Design review of a nanobody against YbgC

An arginine on a strand of the acyl-CoA thioester hydrolase YbgC marks this site, its long, positively charged side chain lying among acidic and hydrophobic residues.

Target sequence: MSKMLFRWPIRVYYEDTDASGVVYHARYLFFYERARTEMLREKGYNQQYMLDKQVGFVVSRMTIDYRKPAKLDDQLVVESEIMSIRGASLTFIQRIVDCKGLVISNAECLVVCVNSSQMKPIALPKSIVAEFK

Starting nanobody: QVQLVETGGGLVQPGGSLRLSCTASGFTFEDYTTTWYRQAPGKQRELVAVIFAGDGRTNYTDSVRGRFTISRDNTKNMVYLQMNSLKPEDTAVYYCNVGVRESWGQGTQVTVSS

Predicted starting complex, target first:
Amino acid sequence: MSKMLFRWPIRVYYEDTDASGVVYHARYLFFYERARTEMLREKGYNQQYMLDKQVGFVVSRMTIDYRKPAKLDDQLVVESEIMSIRGASLTFIQRIVDCKGLVISNAECLVVCVNSSQMKPIALPKSIVAEFK
Amino acid sequence: QVQLVETGGGLVQPGGSLRLSCTASGFTFEDYTTTWYRQAPGKQRELVAVIFAGDGRTNYTDSVRGRFTISRDNTKNMVYLQMNSLKPEDTAVYYCNVGVRESWGQGTQVTVSS
Repeated sequence: MSKMLFRWPIRVYYEDTDASGVVYHARYLFFYERARTEMLREKGYNQQYMLDKQVGFVVSRMTIDYRKPAKLDDQLVVESEIMSIRGASLTFIQRIVDCKGLVISNAECLVVCVNSSQMKPIALPKSIVAEFK
Repeated sequence: QVQLVETGGGLVQPGGSLRLSCTASGFTFEDYTTTWYRQAPGKQRELVAVIFAGDGRTNYTDSVRGRFTISRDNTKNMVYLQMNSLKPEDTAVYYCNVGVRESWGQGTQVTVSS
């Protein structure tokens, strides 16, 4: 199975918004992170597995573009794809879209695989490389 | 309804160039993130290049980086994939896609053979 696009639904709740009902910009980071977490879970890399293997994924760099405001009670989708794989890193391309596919926000996210106890880069698990190449 | 049409494919010798075009009705490419994918016979469809909505940032899979260029012309409402230094491994049907669409167009065949 090589899905071109991983899709994760989000509904905007009060906790995501400021007083005007618009999503606070920092909440977008959580929407993107949840989608990456669930994408990896689908491939068998859940949080318990990560703990057992002392494997972590840390964000090294993230670029976010905010194109249109998201509002209270919006039903949105985070779309995620892996653009590149390097020895210890994955580059995600992500976007948040409405039900018609209109882009609310774009993101690129560089994630590095680390040994969680020492926070030093380690090679990506071979199974991840095989699933996304 | 949004419709995407891919054109510009053909037969070319190794080292040659082609420019693929993606045209659309019903929406403006500037508002959508557009990707090119390709599918070789018997293989799964794979990501080739992306151009982001708005600012037009681009990214590429490693196998085409430096050889292919995705671009968008907002005046003509078109997205292009310029393919240079073509290799037999680039032989595939090429598709463009936007957003959350599940339907694919017919694509455009690129064949690189000596």

That arginine is the target's Arg95. The structures and outcomes are all computational predictions, and none has been measured experimentally. Each design modifies the reference, the best nanobody so far, and is compared with it.

The first design combines Tyr32→Phe, Thr33→Pro and Val50→Ile. Originally, Tyr32 rests on target Gly101 and Leu102, Thr33 touches target Arg95 and hydrogen-bonds to Asn106, and Val50 covers target Met83 and Ile93. The result is far inferior by the score, with no reliable placement. Proline may distort CDR1 while removing a hydrogen bond, though its effect is not isolated.

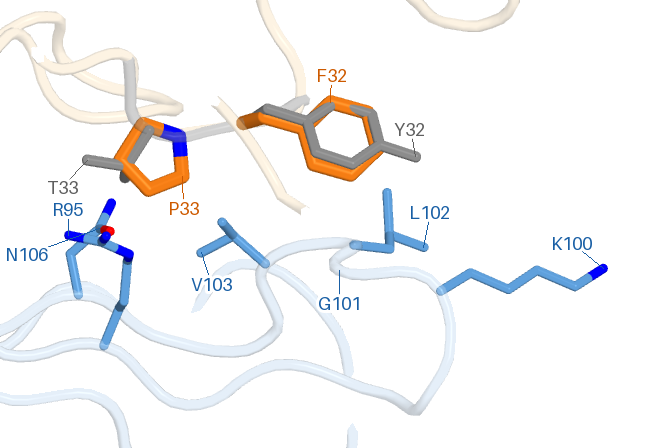
Tyr32→Phe and Thr33→Pro overlaid on the reference pose, with old side chains gray, new ones orange, and target residues including Arg95, Leu102 and Asn106 blue. The close-ups each come from a single predicted structure, whose polar contacts are dashed; the text follows the consensus of the predictions, so the two can differ.

Next come Glu30→Phe, Val100→Ala and Glu102→Tyr. Glu30 grazes target Arg67, Val100 contacts target Arg7 and Glu79, and Glu102 has no steady partner. The modelled interaction gets stronger, making this the reference. Phe30 remains peripheral, while Ala100 fits against target Leu5 and Arg7 and keeps a backbone hydrogen bond to Glu79. Tyr102 hydrogen-bonds to the backbone of target Lys100, which binder Arg101 now touches. A closer CDR3 fit plausibly explains the gain.

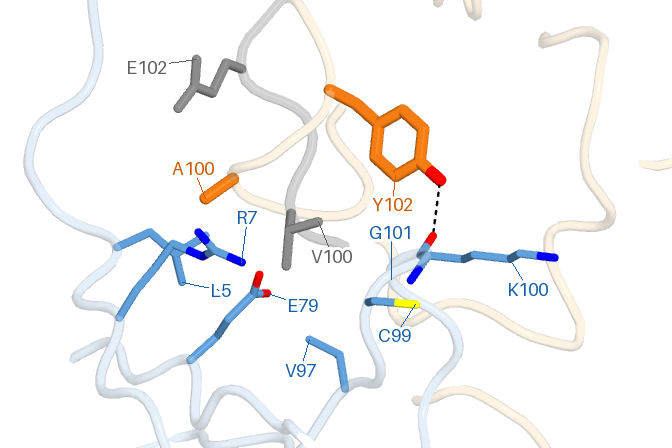
Val100→Ala and Glu102→Tyr with target Leu5, Arg7, Glu79 and Lys100.

Thr33→Tyr, Ala53→His and Gly99→Asn follow. Thr33 meets target Arg95 and Asn106, Ala53 touches target Arg67 and Val103 with its backbone bonded to Asn106, and Gly99 skims target Leu5 and Glu79. The set is predicted to be very harmful. No dependable pose emerges, perhaps because these positions lack room for larger residues.

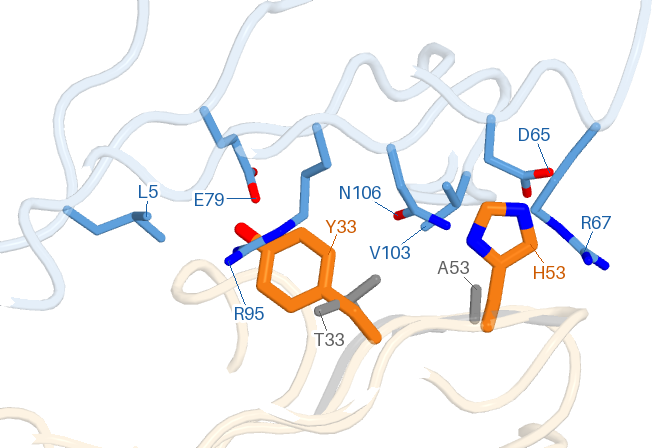
Thr33→Tyr and Ala53→His overlaid on the reference pose near target Arg67, Arg95 and Asn106.

Another design carries Tyr32→Arg, Phe52→Tyr and Arg57→Lys. Tyr32 lies along the target's Lys100–Leu102 loop, Phe52 covers target Ile93, Asn106 and Glu108, and Arg57 forms a salt bridge with that glutamate. The combination is predicted to be harmless but no better, so the reference stays. Arg32 bonds to the loop's backbone, Tyr52 trades Ile93 packing for a hydrogen bond to Glu108, and Lys57 disengages. Gains and losses may cancel.

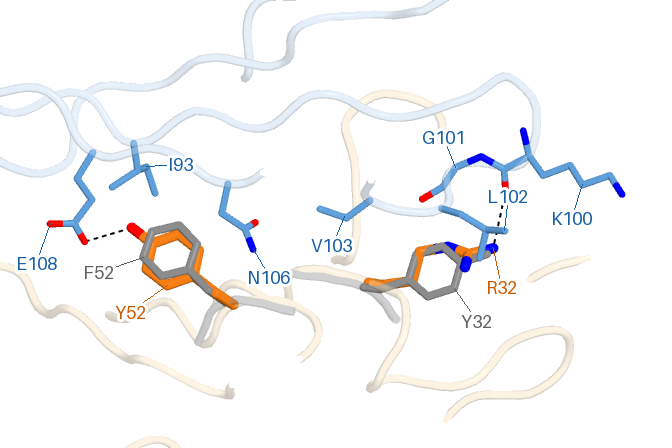
Tyr32→Arg and Phe52→Tyr with target Ile93, Lys100, Gly101 and Glu108.

Phe30→Ser, Arg57→Asp and Ala100→Val alter, respectively, a glancing contact with target Arg67, the bridge to Glu108, and packing against Leu5 and Arg7. The modelled interaction gets much weaker, and the placement is uncertain. Since the starting nanobody accommodates Val100, repulsion between Asp57 and the target's acidic residues is a likelier cause.

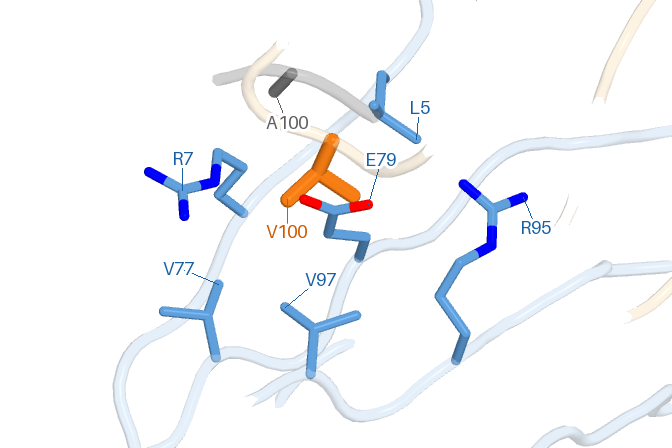
Ala100→Val overlaid on the reference pose near target Leu5, Arg7 and Glu79.

The next substitutions are Thr35→Ser, Phe52→Met and Arg101→Lys. Thr35 scarcely reaches target Glu81 and Arg95, Phe52 covers target Ile93, Asn106 and Glu108, and Arg101 engages target Lys100 and the Cys99 backbone. Superior by the score, this design becomes the reference. Ser35 and Lys101 behave like their predecessors, Met52 leaves Glu108, and binder Tyr37 loses packing against target Glu81. These contacts do not explain the gain.

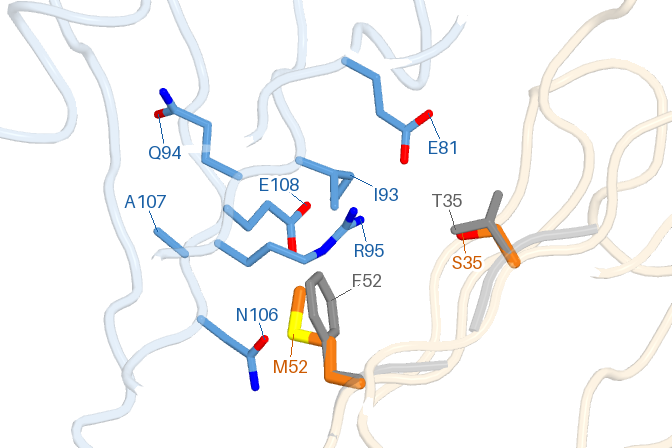
Phe52→Met and Thr35→Ser with target Glu81, Ile93, Arg95 and Asn106.

Phe30→Asp, Ser35→Gly and Gly54→Pro change light contacts: Phe30 and Gly54 brush target Arg67, and Ser35 brushes target Glu81 and Arg95. The design is far inferior by the score and cannot be placed reliably. The new glycine and proline may disturb the loops' shapes.

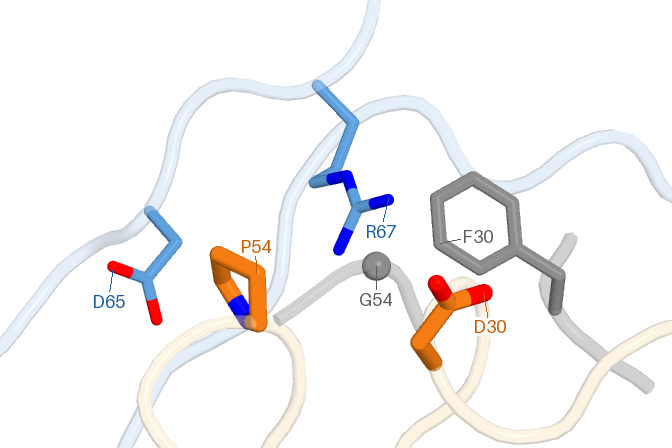
Gly54→Pro and Phe30→Asp with target Asp65 and Arg67.

Tyr32→Thr, Arg57→Tyr and Gly99→Arg come together. Tyr32 rests on target Gly101 and Leu102, Arg57 now pairs with target Asp65, and Gly99 skims target Leu5 and Glu79. The modelled interaction weakens greatly, leaving no trustworthy pose. Lost packing, a lost salt bridge and crowding at binder position 99 could each contribute.

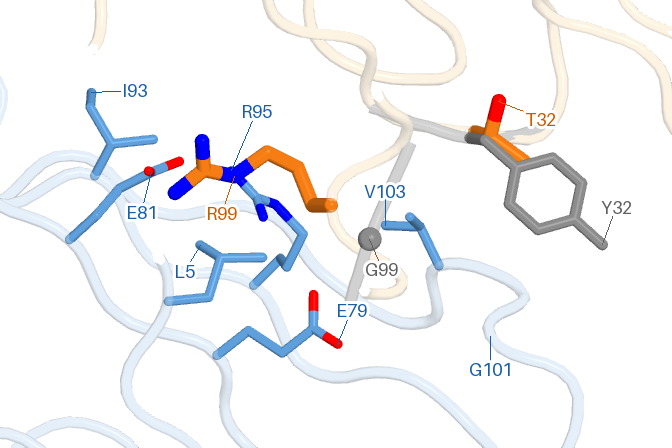
Gly99→Arg and Tyr32→Thr overlaid on the reference pose near target Glu79, Arg95 and Gly101.

A further design has Ser35→Asp, Gly54→Glu and Asp55→Gly. Ser35 lies near target Glu81 and Arg95, Gly54 grazes target Arg67, and Asp55 faces the like charge of target Asp65. Together they are predicted to be very harmful. With no convincing pose, the cause is uncertain, but Asp35 may repel Glu81.

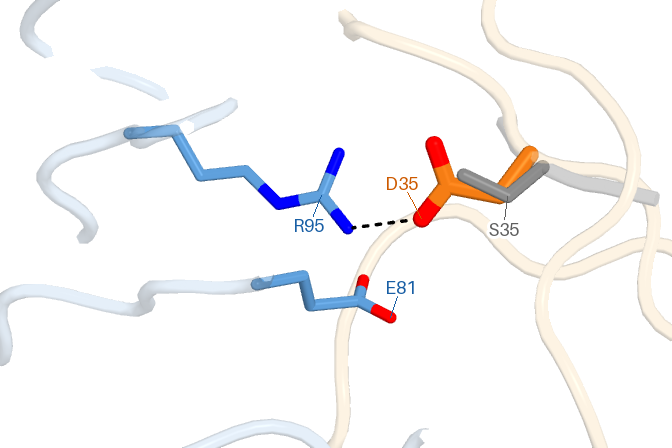
Ser35→Asp with target Glu81 and Arg95.

Asp55→Gly returns with Ser35→Leu and Met52→Phe. Asp55 lies beside target Asp65, Ser35 hardly reaches target Glu81 and Arg95, and Met52 touches target Ile93 and Asn106. The modelled interaction gets stronger, and all three enter the reference. Leu35 lies against Arg95, Phe52 regains target Glu108, and binder Tyr37 shifts its packing from target Met4 to Glu81. Added packing and relief of the repulsion at Asp65 probably share the credit.

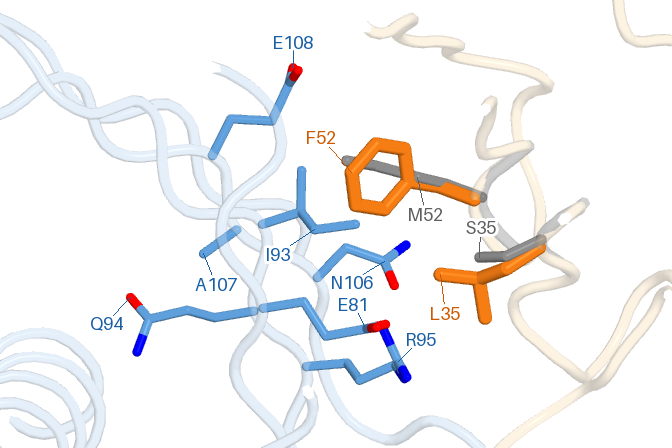
Met52→Phe and Ser35→Leu with target Ile93, Arg95, Asn106 and Glu108.

Leu35→Asp, Gly55→Asn and Asn59→Leu are next. Leu35 leans on target Arg95, Gly55 grazes target Arg67, and Asn59 touches target Met83 and hydrogen-bonds to Glu108. By the score, this is far inferior. Asp35 forms a salt bridge with Arg95 but sits near target Glu81, Asn55 makes little contact, and Leu59 meets target Ile93 and Glu108 without the hydrogen bond. Binder Arg57 also loses target Asp65. Repulsion and lost polar contacts seem to outweigh the new bridge.

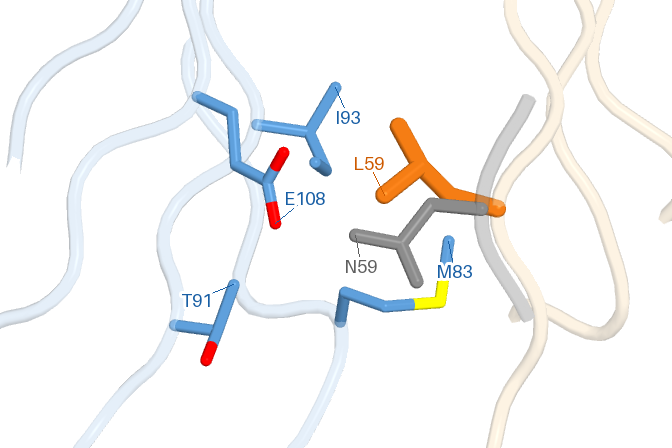
Asn59→Leu with target Met83, Thr91, Ile93 and Glu108.

Another design combines Asp31→Leu, Val50→Ser and Phe52→Tyr. Asp31 forms a salt bridge with target Arg67, touches Leu102 and pairs backbones with Val103, while Val50 and Phe52 share target Ile93. The set is predicted to be very harmful, and its pose is unresolved. Tyr52 is tolerated in an earlier combination, so suspicion falls on the lost charge and hydrophobic packing.

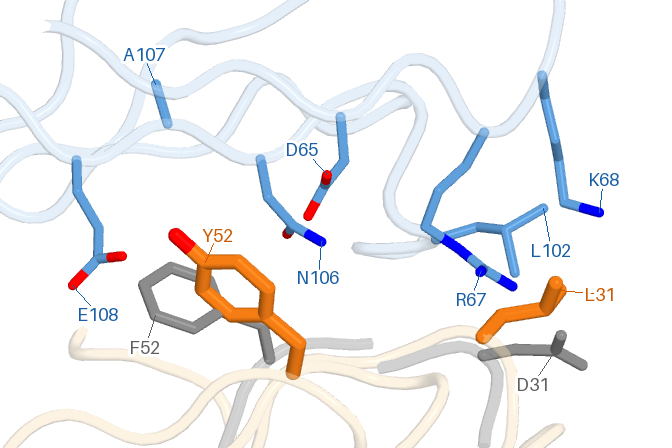
Phe52→Tyr and Asp31→Leu overlaid on the reference pose near target Arg67, Leu102 and Glu108.

Asp31→Glu, Tyr32→His and Arg57→Ile alter, respectively, the bridge to target Arg67, packing on Gly101 and Leu102, and bridges to Asp65 and Glu108. The modelled interaction gets much weaker. The nanobody shifts, Glu31 holds Arg67 only through a backbone hydrogen bond, and His32 and Ile57 make faint contacts. Binder Ala53 also loses target Val103 and Asn106, suggesting that the replaced residues jointly set the orientation.

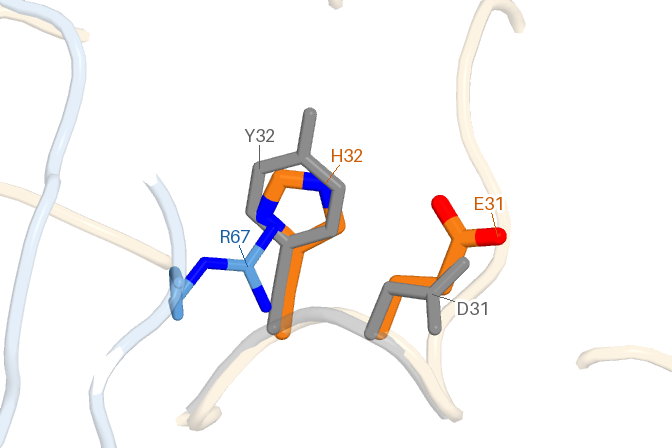
Asp31→Glu and Tyr32→His near target Arg67, with the reference overlaid on the new pose.

Leu35→Phe, Ala53→Gly and Gly54→Ser follow. Leu35 touches target Arg95, Ala53 sits among target Arg67, Val103 and Asn106, and Gly54 grazes that same Arg67. This design is inferior by the score. In a shifted pose, Phe35 adds target Ile93, but Gly53 and Ser54 make almost no contact, and binder Tyr32 leaves its partner loop. Losing alanine's methyl group may let the nanobody slip.

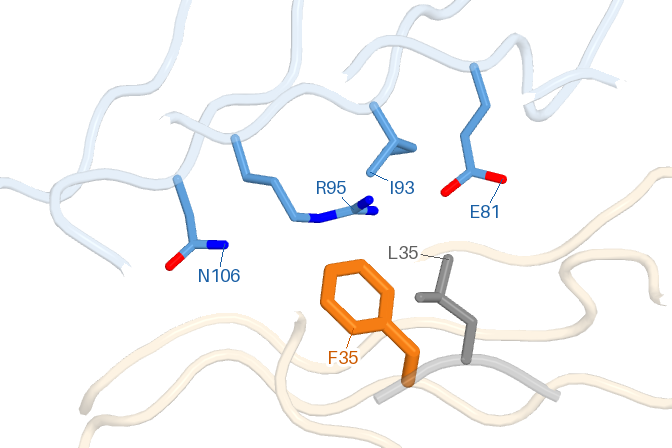
Leu35→Phe with target Glu81, Ile93, Arg95 and Asn106.

Leu35→Gln, Phe52→Arg and Arg57→Lys replace, respectively, packing on target Arg95, cover over Ile93, Asn106 and Glu108, and bridges to Asp65 and Glu108. They are predicted to be very harmful, and no reliable pose results. Lys57 appears earlier without net cost, which points to the polar replacements at the two packing positions.

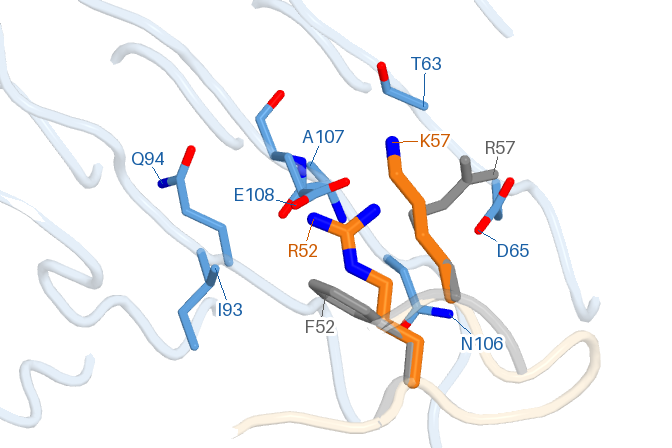
Phe52→Arg and Arg57→Lys overlaid on the reference pose near target Asp65, Ile93 and Glu108.

The best design overall carries Glu30→Phe, Thr35→Leu, Asp55→Gly, Val100→Ala, Arg101→Lys and Glu102→Tyr. It is far superior to the start by the score, with a confidently modelled interface.

Its sequence: QVQLVETGGGLVQPGGSLRLSCTASGFTFFDYTTLWYRQAPGKQRELVAVIFAGGGRTNYTDSVRGRFTISRDNTKNMVYLQMNSLKPEDTAVYYCNVGAKYSWGQGTQVTVSS

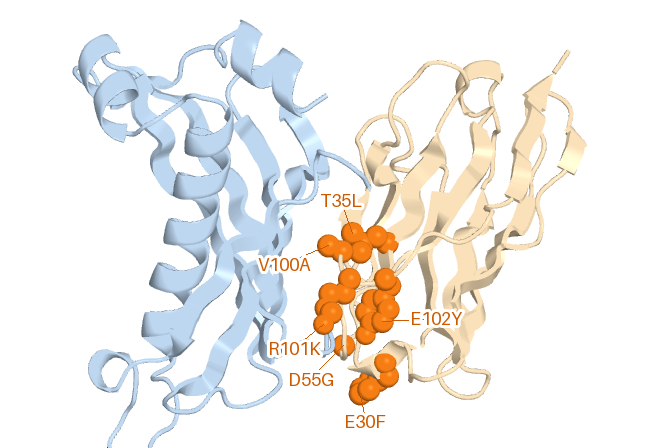
The final complex, with the target pale blue, the binder pale orange and side chains that differ from the start as orange spheres.

The predictions favor hydrophobic packing on the target's strands, ringed by matched polar contacts, although no substitution is tested alone. Centrally, that means binder Leu35 against target Arg95, and binder Leu47, Val50 and Phe52 around target Ile93, with methionine also workable at position 52. Around these, they favor binder Asp31 opposite target Arg67, Arg57 between target Asp65 and Glu108, and Asn59 bonded to that glutamate. Small Thr33 and Ala53 suit the space by target Asn106, Ala100 fits by target Leu5 and Arg7, and Tyr32 and Tyr102 engage the target's Lys100–Leu102 loop. The predictions disfavor combinations with acids at binder positions 35, 55 or 57, bulk at 33, 53 or 99, or proline at 33 or 54.